Engineer: The target is elongation factor Ts from Leptospira borgpetersenii serovar Hardjo-bovis: MAAVTTDLIRELRERTSAGMMDCKKALEENNADIEKAITWLREKGIAKAAKKAGRETKEGRIVSYIHGNGKIGVLLELNSETDFVSKNEEFEALGKEICMQIAAMNPLYLNEESIPAADLEREKGIMKSQLEAEGKKAEQIEKILPGKIKKYVSEVCLVNQAFFKDDSKTIDDLVKEAIAKFGENITIAHFVRFQVGGL

The starting minibinder is: SRAIEFFAEIMELYAAGDREGARRRFEELRRYLEEDEARRRAAGDEGDSASRRQLRSLAEMLPDLLEDEDASDAERRRKLRFFRQFVRAAQ

Co-folded model of the target and the binder:
Amino acid sequence: MAAVTTDLIRELRERTSAGMMDCKKALEENNADIEKAITWLREKGIAKAAKKAGRETKEGRIVSYIHGNGKIGVLLELNSETDFVSKNEEFEALGKEICMQIAAMNPLYLNEESIPAADLEREKGIMKSQLEAEGKKAEQIEKILPGKIKKYVSEVCLVNQAFFKDDSKTIDDLVKEAIAKFGENITIAHFVRFQVGGL
Amino acid sequence: SRAIEFFAEIMELYAAGDREGARRRFEELRRYLEEDEARRRAAGDEGDSASRRQLRSLAEMLPDLLEDEDASDAERRRKLRFFRQFVRAAQ
């Protein structure tokens, strides 16, 4: 059994922002392996966030981002259970990161449930037509289509997008990490994106 | 195709330290993507793919994001990997 040292605990805290006791436990559970301890903490944070999901988020913050060229702008409503969290500087920083993601990756919807049924059926029809033009038969299309839909969702739904600064996590993962850190539910309520020229 | 060629040339310019040349090439990529969209619309192509739309959006910001002096080398590599994915998907 490898020893969990103060230096290892400090390093894990610096990389994860987790509490000292959680970092110590993560290292103890993972034989002092920093990388395994980081993964362990992430998985534990996801489970913790799941227990808080569904709690109402009656407080929040409007966060804005205007890209330096002046041609892309974003407003985001990021909500929390209390003012204590929503006024925190780290909460605002999370909001800025999400705004930058929206600016760069141009999601159309918040999540899969937000996609109007008509829009989704239109996209499915386009996918089917493209596969038919490639010579695929109906049985092949039925096997291929679910994967294409999943890819479409990962591209157009904000919470399903890979985070552009760290493609090992989605925006949903980023929010869940924040829920675990702050100890209360956090939700993305609304966003708008403007681009000069209406792309 | 052409978008992949632009991206490869941009990366070579950054590797040579030619930031101004890389930025000019990004502007050319942006113009190419806009012209490609116009050609597809004129030819009756009904849809802009999500990947092409995202590539156009990212191309507006990527020079500034890559030149972020506070970003670590690992962060820069992750951004480049991410961008390559959308360049390929926009084929």

Analyst: All structures here are modeled, and every effect on binding is predicted rather than measured.

Engineer: What does G to R at binder position 47 do? This loop glycine has no stable target contact.

Analyst: Predicted affinity decreases. The arginine forms a salt bridge with target E123 and touches I126, but binder S51, R53 and S57 lose hydrogen bonds, which probably outweighs the gain.

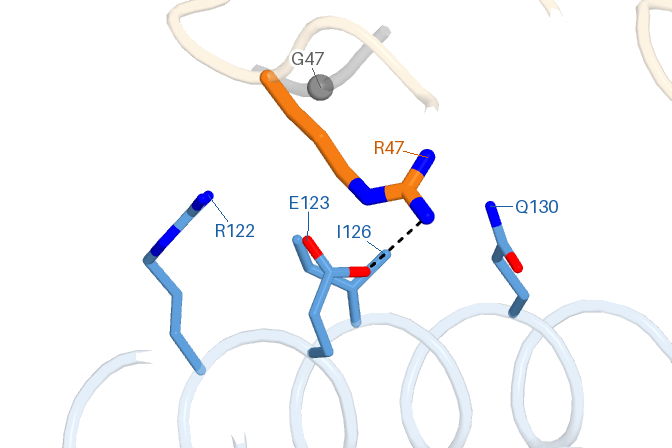
G to R at position 47, with the old residue gray, the new orange, and target R122, E123, I126 and Q130 blue. Dashes in these pictures mark polar contacts in a single prediction; the text counts only contacts that most of the models share.

Engineer: And E to D at position 60, in helix 3, where the glutamate rests against target I72?

Analyst: This mutant scores far below the parent sequence. It cannot be placed reliably on the target, so contacts don't explain why the shorter acid costs so much.

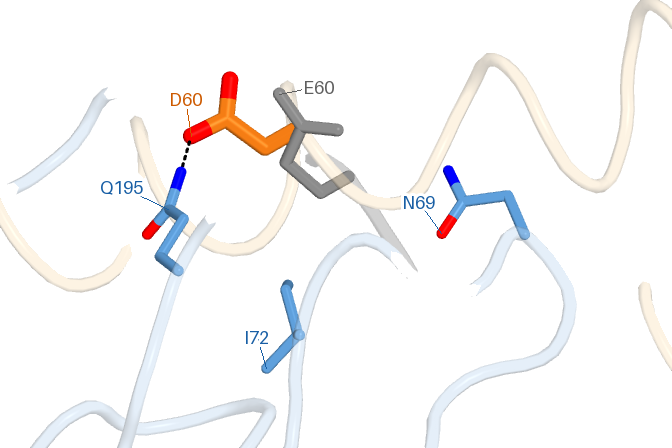
E to D at position 60, with target N69, I72 and Q195.

Engineer: Binder M61 lies against target Y65, H67, I72, A103 and A104. What about M to K at position 61?

Analyst: Predicted binding is sharply reduced, and the binder's placement becomes uncertain. That largely nonpolar patch probably resists burying a charge.

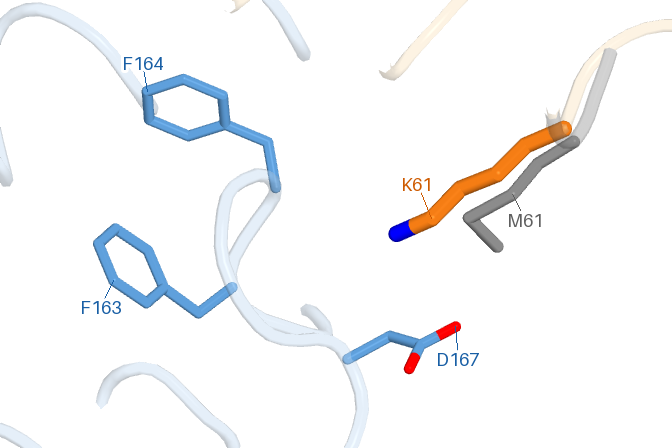
M to K at position 61, with the old binder overlaid on the new pose and target F163, F164 and D167 shown.

Engineer: How does L to M at position 58 fare? The leucine, also in helix 3, touches target M105.

Analyst: The mutant is predicted to bind more weakly. Methionine meets target A104 instead, and binder S51 and R53 lose hydrogen bonds. Leucine's branched shape may seat the helix better.

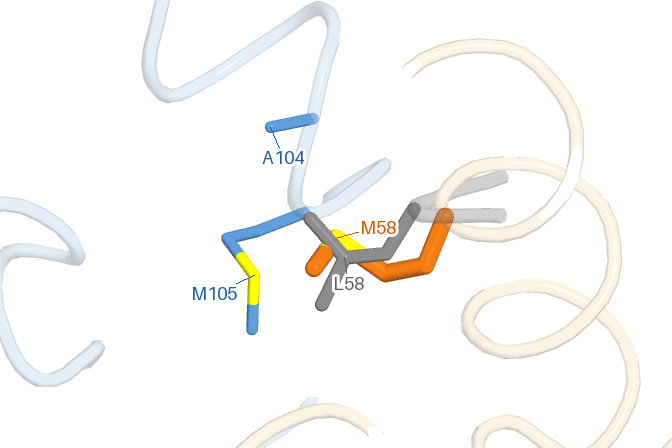
L to M at position 58, with target A104 and M105.

Engineer: In helix 4, binder F82 contacts target M105, A162, F164 and D167. What follows from F to N at position 82?

Analyst: Predicted binding is essentially unchanged, and the starting design remains the parent sequence. Asparagine only grazes target M100, but the binder shifts, gaining backbone hydrogen bonds to target H67 and N69 that may compensate.

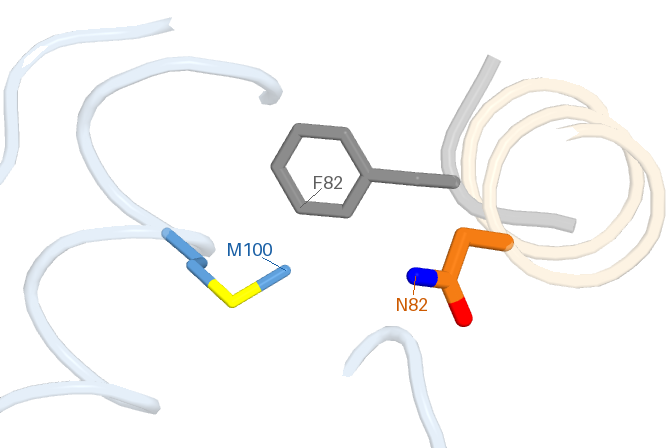
F to N at position 82 near target M100, with the old binder overlaid on the new pose.

Engineer: What about S to R at position 49? This helix 3 serine has no consistent partner on the target.

Analyst: Predicted affinity increases greatly, and this becomes the parent sequence. The arginine forms a salt bridge with target E123. The binder shifts, bringing its E46 against target I126 and its A50 against target Y152, while its R53 gains a hydrogen bond to target N106. The charge pair plausibly anchors this end of the helix.

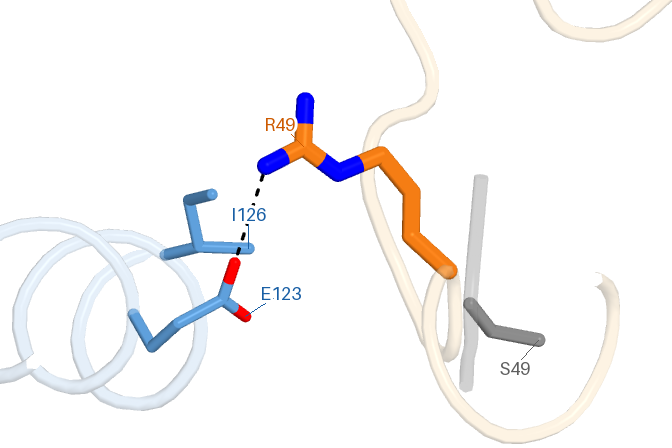
S to R at position 49, with target E123 and I126.

Engineer: Suppose G to R at position 47 comes with Q to M at position 54. The glycine now brushes target I126 and Q130, while the glutamine touches target M105 and hydrogen-bonds to its backbone.

Analyst: The mutant is predicted to bind more tightly, and both mutations carry forward. Binder R47 rests on target Q130, and binder M54 on target M105 and E155. Nonpolar packing around M105 may help, though this comparison cannot separate the mutations.

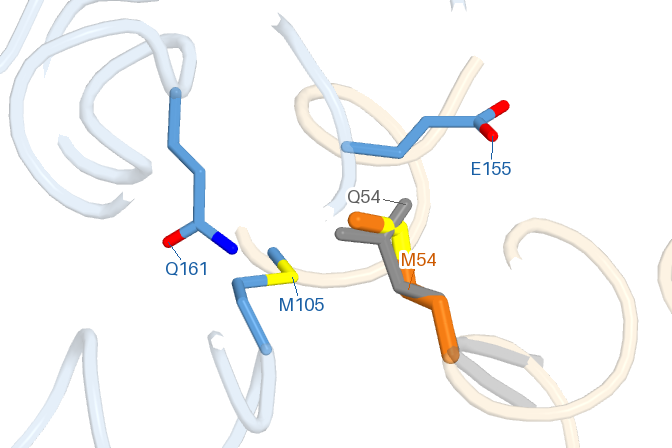
Q to M at position 54, with target M105, E155 and Q161.

Engineer: And F to Y at position 86, in helix 4, where the ring lies against target A104, M105 and F164?

Analyst: Predicted binding is improved, so tyrosine joins the parent sequence. It touches the same residues, and the contacts offer no clear reason why the hydroxyl helps.

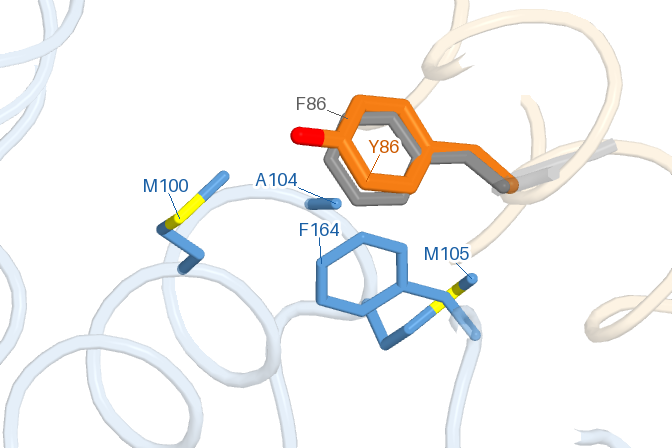
F to Y at position 86, with target M100, A104, M105 and F164.

Engineer: Binder R53 hydrogen-bonds to the backbone and side chain of target N106 and leans on L108. What does R to M at position 53 do?

Analyst: The mutant is predicted to bind far worse. Methionine only skims target N106, L108 and L199, and the binder moves. Losing arginine's hydrogen bonds is the likely cause.

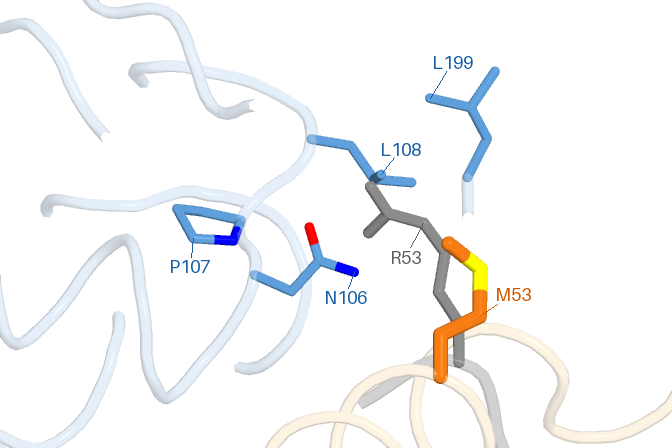
R to M at position 53, with target N106, P107, L108 and L199.

Engineer: What about the reversal, M to Q at position 54? The methionine sits against target M105 and E155.

Analyst: Predicted affinity decreases. Glutamine regains its hydrogen bond to the backbone of target M105, but nonpolar packing appears to be worth more here. This isolates a benefit from methionine, which stays.

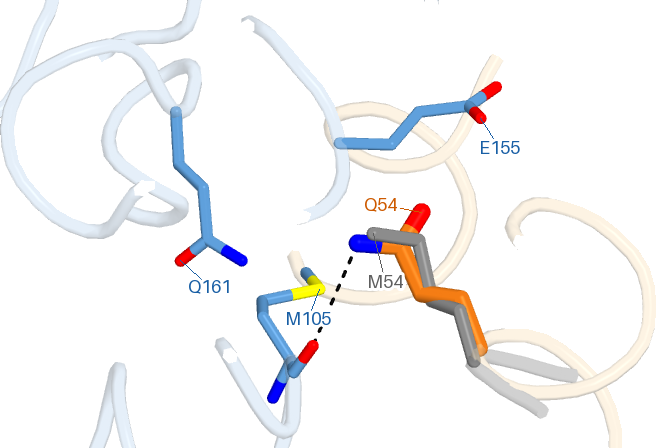
M to Q at position 54, with target M105, E155 and Q161.

Engineer: Further along helix 3, binder D64 touches target H67 and G68. How does D to L at position 64 compare?

Analyst: It scores far below the parent sequence. Leucine keeps only the contact with target H67, binder L58 loses packing, and binder R30 approaches the similarly charged target K71. This target loop may prefer a small polar neighbor.

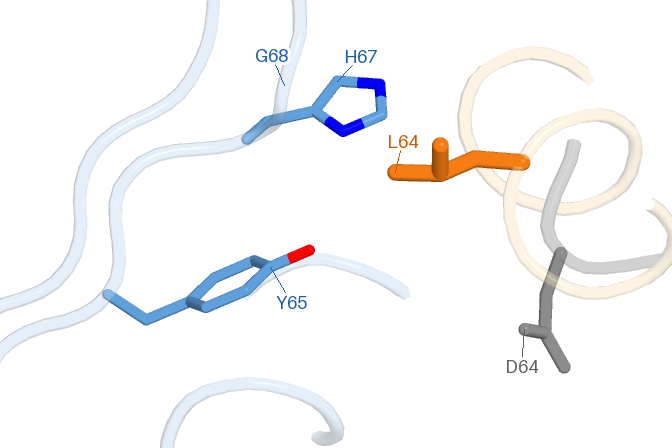
D to L at position 64, with target Y65, H67 and G68 and the old binder overlaid on the new pose.

Engineer: Take L to F at position 58 with S to T at position 72. The leucine contacts target A104 and M105, while the loop serine has no lasting target contact.

Analyst: Predicted binding is greatly reduced. Phenylalanine touches target M105 and F164, with a backbone hydrogen bond to A104, and threonine finds no partner. The bulky ring may unseat the helix, but neither mutation can be blamed individually.

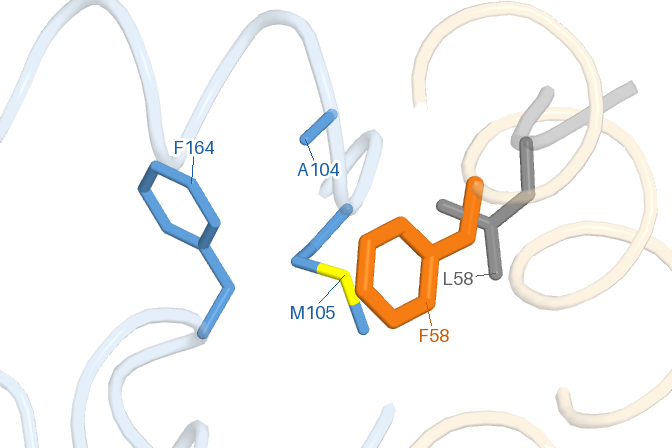
L to F at position 58, with target A104, M105 and F164.

Engineer: What happens with R to Y at position 53, replacing the arginine that engages target N106 and L108?

Analyst: The mutant is predicted to bind much more weakly. Tyrosine lies against target L199 instead, and the binder shifts. Like methionine, it apparently cannot replace arginine's hydrogen bonds to target N106.

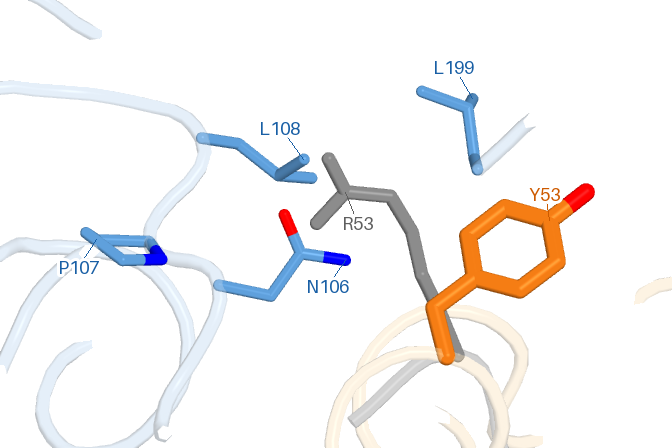
R to Y at position 53, with target N106, P107, L108 and L199.

Engineer: And Y to V at position 86, where the tyrosine meets target A104, M105 and F164?

Analyst: Predicted affinity decreases. Valine keeps target A104 and F164 but misses M105, as binder M54 and L58 now do too. An aromatic ring's reach probably helps hold this cluster together.

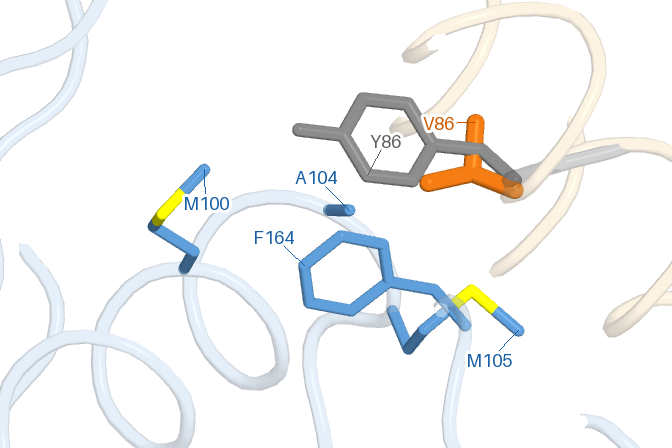
Y to V at position 86, with target M100, A104, M105 and F164.

Engineer: Which design comes out best overall?

Analyst: The one carrying R47, R49, M54 and Y86, which scores far above the start and has a confidently modeled interface: SRAIEFFAEIMELYAAGDREGARRRFEELRRYLEEDEARRRAAGDERDRASRRMLRSLAEMLPDLLEDEDASDAERRRKLRFFRQYVRAAQ

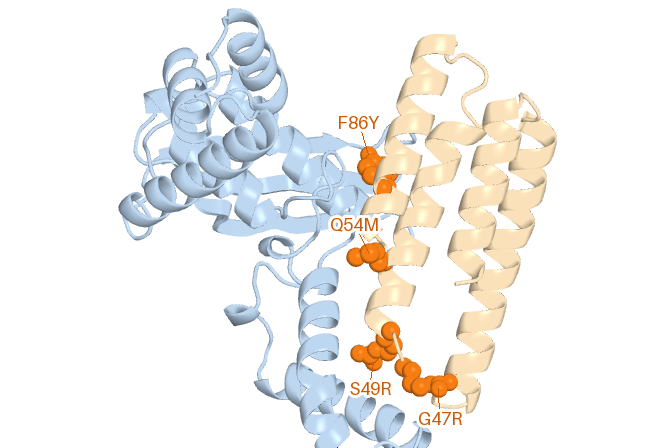
The final complex, with the target pale blue, the binder pale orange and side chains that differ from the start as orange spheres.

Engineer: What does this target want from a binder?

Analyst: The predictions favor nonpolar packing over target A104, M105 and F164, supplied by methionines at binder positions 54 and 61, leucine at 58 and an aromatic ring, preferably tyrosine, at 86. Around that core, they favor arginine at 49 to pair with target E123, and at 53 to hydrogen-bond with target N106. Binder position 82 tolerates asparagine in the starting design, and R47 has no demonstrated benefit of its own.

On the binder, the predictions argue against lysine at 61, a shorter acid at 60, leucine in place of D64, methionine or possibly a ring at 58, a small side chain at 86, and giving up the hydrogen bonds of R53.